# Mutating a minibinder against an Ead/Ea22-like protein

The target is an Ead/Ea22-like family protein from Emdodecavirus.

Target sequence: MYSVDERTELLEIIVNQHKDAYGFKPRGEAYVRLTKLSLIELRKEAEYLQAAVERAISDDEEREARAVAKFEQLVAETIELGAGNRETAIRWIIQGEGEDDLEFLEYKFGIPYGYLKKAA

Starting binder: PPRRNRYYNLEDLRRELVERTGGDPYWVDVIDRVLQEIYESADDDYEEYDADNVLAYVQRLAAQ

All structures here are computed rather than measured, as is every verdict on whether a mutation strengthens, weakens or preserves binding.

Step 1. We begin with R60E, in the binder's third helix, and predicted binding is far weaker. The arginine forms a salt bridge with target E45 and rests against target Y48. With glutamate, the binder cannot be placed reliably, plausibly because a negative charge now faces E45.

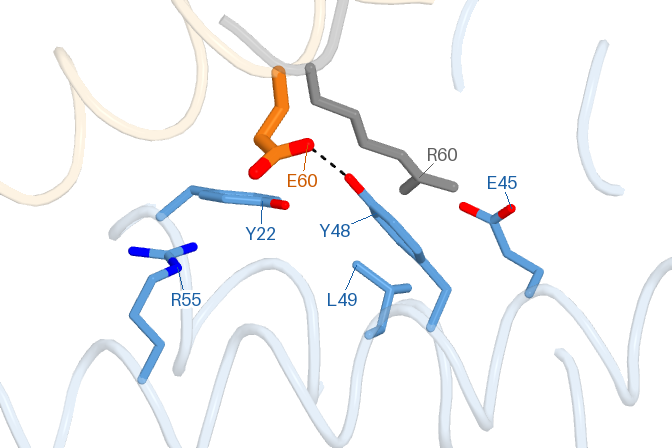
R60E near target Y22, E45 and Y48, with the old side chain gray, the new one orange and target residues blue. Throughout, dashed lines are the polar contacts of just the one model drawn; the discussion ignores those that don't recur across predictions.

Step 2. P2R, in the binder's opening loop, ranks about the same. Neither proline nor arginine keeps a lasting hold on the target, so we stay with the starting design.

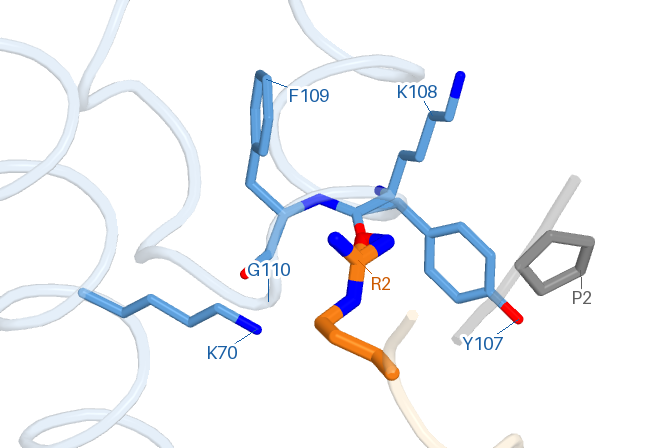
P2R near target K70, Y107 and K108, with the old binder laid onto the new pose.

Step 3. Next door, R3F leaves predicted binding essentially unchanged. The arginine sits near another positive charge, target R63, while phenylalanine lies against target Y107 and K108. That sounds like a useful trade, but it brings no clear benefit and is not kept.

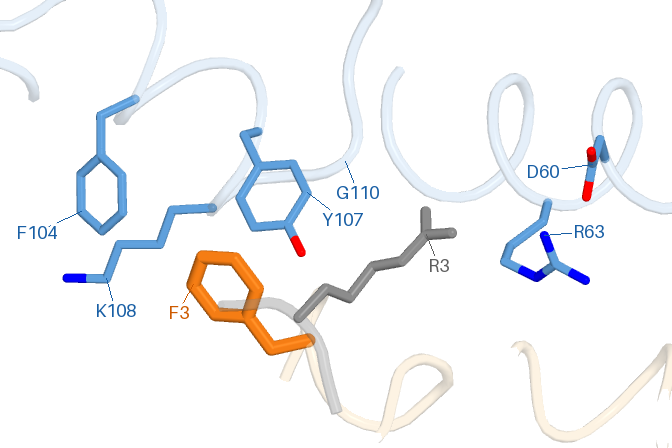
R3F with target R63, Y107 and K108.

Step 4. E48D, in the loop before the binder's third helix, ranks level with the start. Glutamate only grazes target Y107, and the shorter aspartate has no regular partner, so little seems to be at stake.

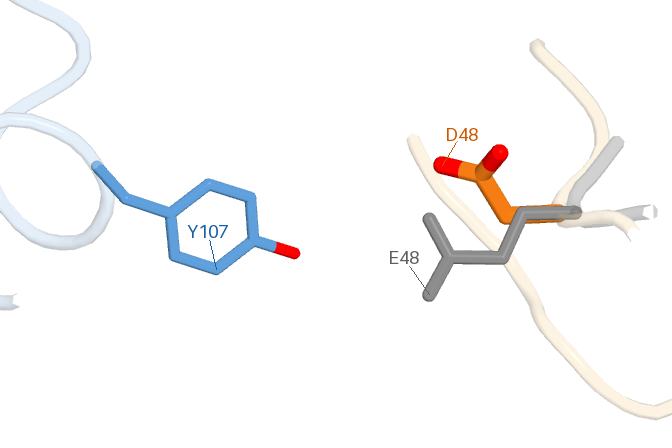
E48D beside target Y107.

Step 5. With A56Q, in the third helix, predicted binding hardly moves. Alanine brushes target Y22. Glutamine also reaches target A52 and R55, but all its contacts are faint.

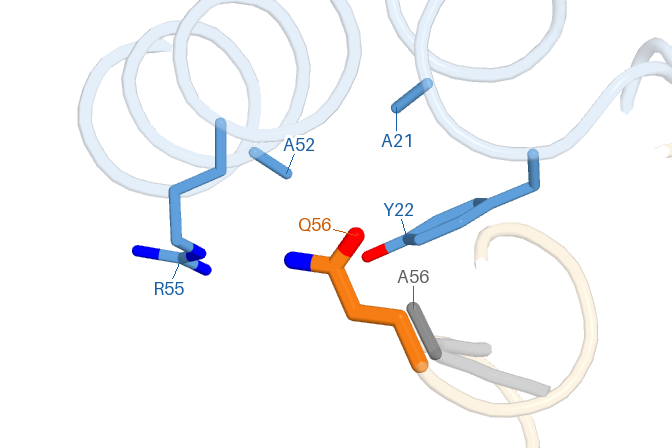
A56Q with target Y22, A52 and R55.

Step 6. E48A also makes no real difference to the ranking. Alanine gives up both the charge and the light touch on target Y107, suggesting that this design depends on neither.

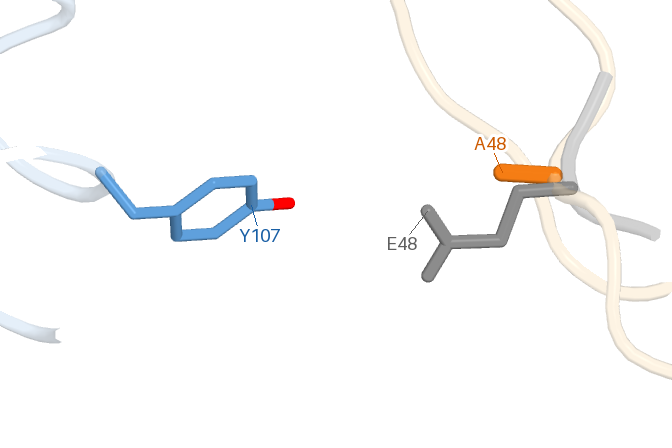
E48A beside target Y107.

Step 7. A56S is predicted to leave the complex about as stable as before. Serine skims target Y22 just as alanine does, and its hydroxyl finds no hydrogen bond across the interface. Alanine stays.

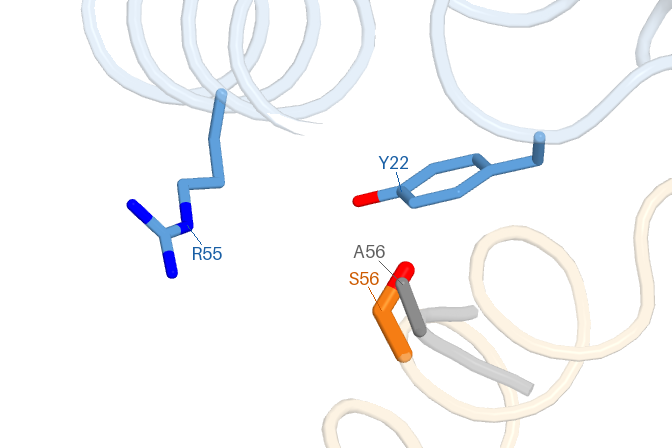
A56S near target Y22 and R55.

Step 8. Y57L, one residue along the helix, is predicted to destabilize the complex severely. The binder's tyrosine nestles against three target rings: H18, Y22 and F24. With leucine, no dependable binding arrangement emerges. Being hydrophobic is apparently not enough, and this site probably needs a broad aromatic face.

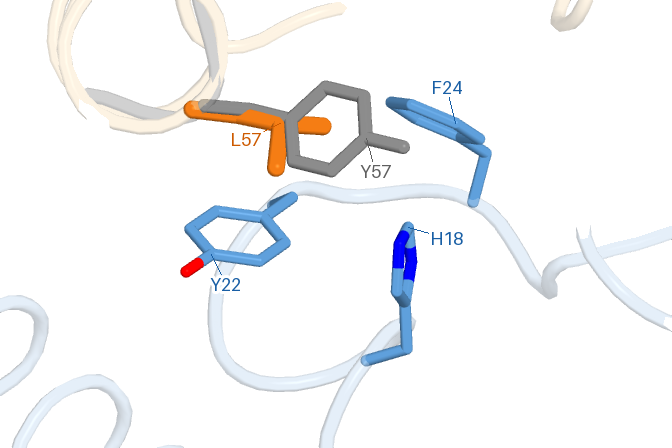
Y57L with target H18, Y22 and F24, the variant laid onto the earlier design's pose.

Step 9. I38Q, in the binder's second helix, ranks far lower. Isoleucine presses against target F24, whereas glutamine leaves the binder's position uncertain. A polar amide is likely a poor partner for that nonpolar ring.

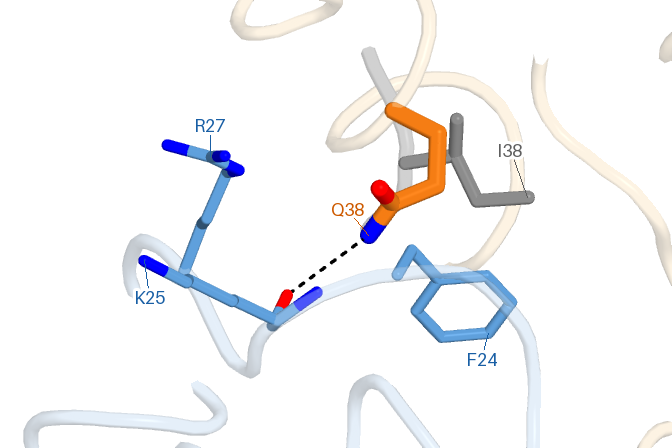
I38Q near target F24, K25 and R27.

Step 10. At the same position, I38L leaves predicted binding about where it was. Leucine preserves the hydrophobic contact with target F24, and binder A56 settles against target Y22. The starting design is still the best design so far.

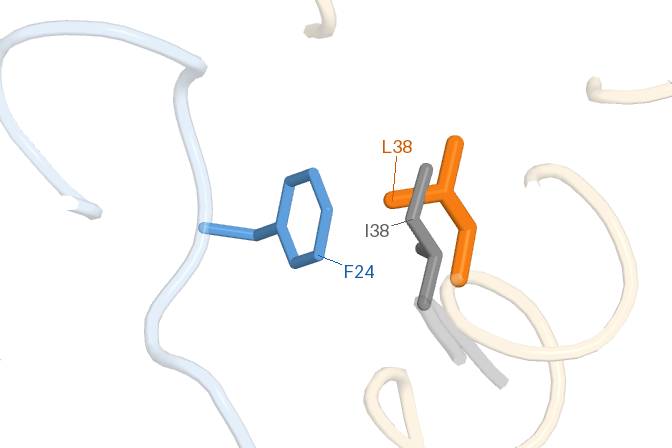
I38L beside target F24.

Step 11. With I38V, predicted binding is stronger. Valine also meets target F24, and binder A56 again settles against target Y22. Leucine does both as well, so the contacts do not explain the gain; perhaps the smaller side chain lets the helix sit more comfortably. This becomes the best design so far.

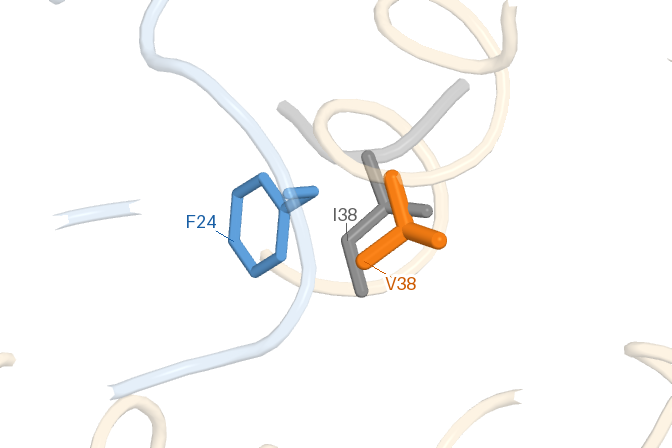
I38V beside target F24.

Step 12. S41A, in the second helix, and E47R, in the following loop, together rank higher. Serine touches target F24 and R27 and hydrogen-bonds to the backbone of target K25; alanine retains only the F24 contact. Glutamate's salt bridge with target K19 goes, and arginine finds no stable partner. Elsewhere, binder Y8 gains a hydrogen bond to target Y107, while binder R6 loses both a salt bridge with target D60 and an unfavorable approach to target R63. We cannot credit either mutation alone, and both are carried forward.

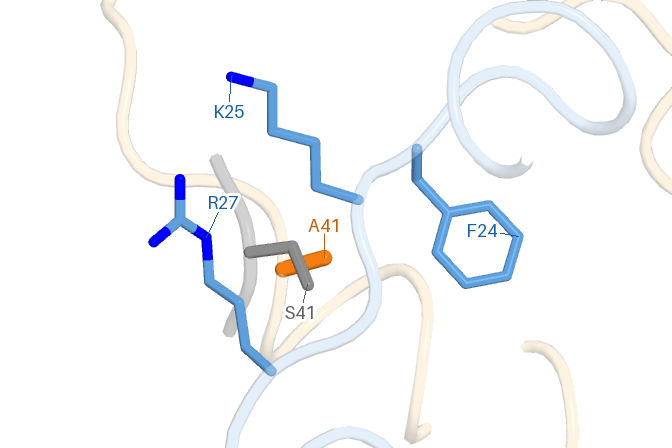
S41A with target F24, K25 and R27.

Step 13. Combining E48D with R60L makes predicted binding much weaker. In the best design so far, binder E48 hydrogen-bonds to target Y107, and binder R60 still engages target E45 and Y48. The double mutant has no trustworthy placement. Step 1 makes losing the arginine a likely cause, but E48 has a hydrogen bond it lacked in step 4, so either mutation may contribute.

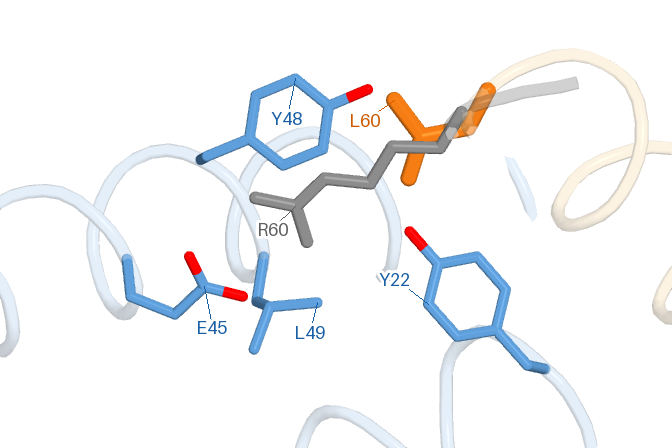
R60L near target Y22, E45 and Y48.

Step 14. The loop mutations D43E and E48I are together predicted to destabilize the complex. At binder position 43, glutamate keeps the salt bridge with target R27 but loses aspartate's close packing against it. At 48, isoleucine replaces the hydrogen bond to target Y107 with a nonpolar contact. Either loss could matter, and neither mutation is kept.

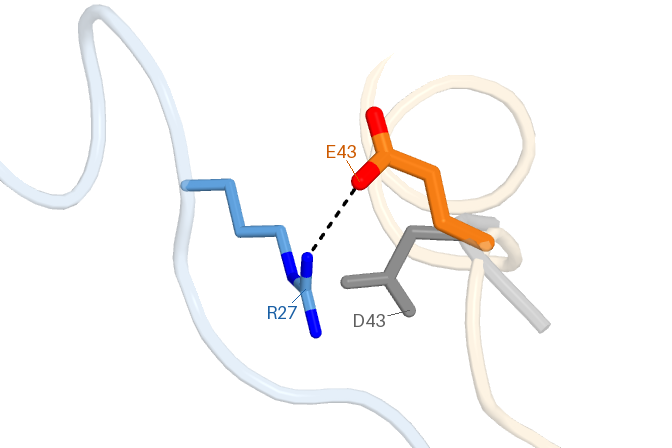
D43E beside target R27.

Step 15. N53R, in the third helix, is predicted to stabilize the complex. Asparagine lies against target A21 and Y22. Arginine keeps those contacts, extends to target G23 and A56, hydrogen-bonds to the backbone of target D20 and forms a salt bridge with target D60. Elsewhere, binder E37 pairs with target R33, and binder R60 gains packing and a hydrogen bond with target Y22. These gains seem to outweigh two costs: the new arginine is near positively charged target R63, and binder D50 loses its salt bridge to that residue. We carry N53R forward.

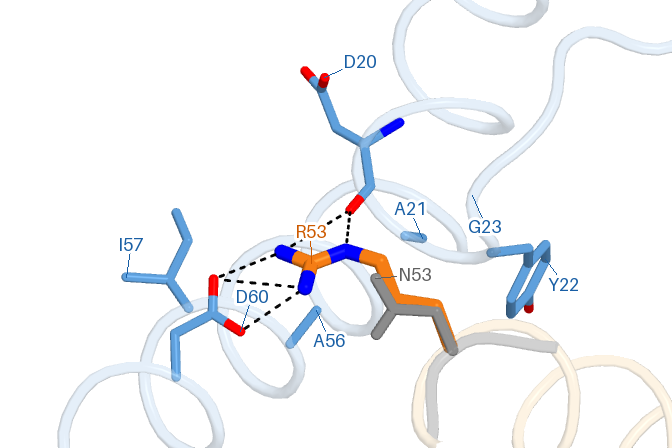
N53R with target D20, A21, Y22, G23, A56 and D60.

Step 16. E40D, in the second helix, ranks about the same as the best design so far. Both acids make only glancing contact with target R27, so side-chain length appears to matter little. Glutamate stays.

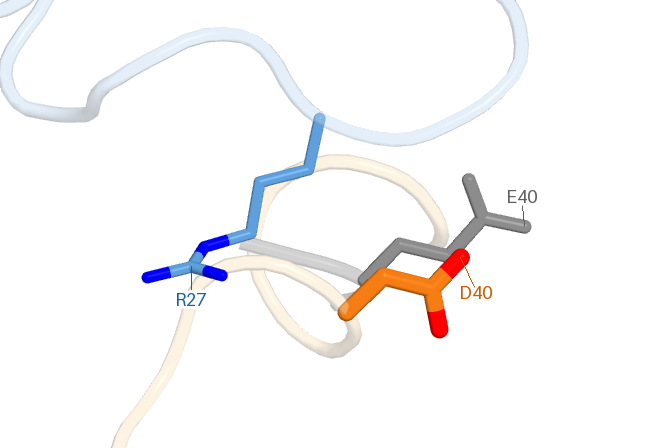
E40D beside target R27.

The best design overall is the one from step 15, carrying I38V, S41A, E47R and N53R. It ranks far higher than the start, and its interface is predicted with confidence.

Final binder: PPRRNRYYNLEDLRRELVERTGGDPYWVDVIDRVLQEVYEAADDDYREYDADRVLAYVQRLAAQ

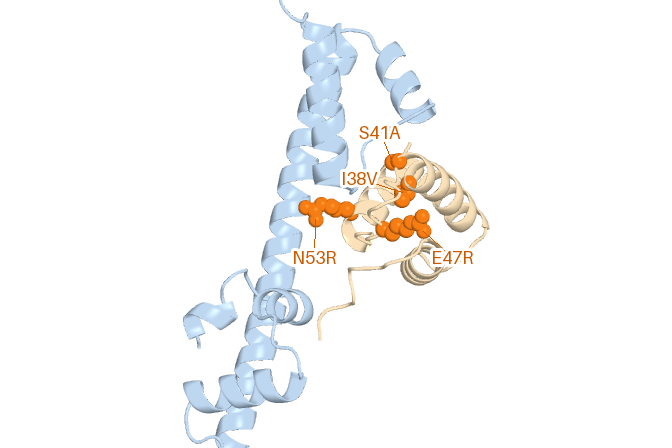
The whole final complex, with the target pale blue, the binder pale orange and side chains that differ from the start as orange spheres.

So what does this target want? The predictions favor covering its aromatic patch of H18, Y22 and F24. That means an aromatic residue, here tyrosine, at binder position 57, and a hydrophobic one at 38, where valine does best. Binder A41 also lies against F24, although its mutation is tested only alongside E47R.

Around that patch, the predictions favor long, positive side chains that both pack and pair with acids: binder R60 with target E45, and binder R53 with target D60. They also support keeping binder D43 and E48, though the evidence comes from double mutants. Binder positions 2, 3, 40 and 56 tolerate the substitutions tried without clear gain.

The changes to avoid, by these predictions, are an acid at binder position 60, leucine in place of the ring at 57, and a polar side chain such as glutamine at 38, facing target F24.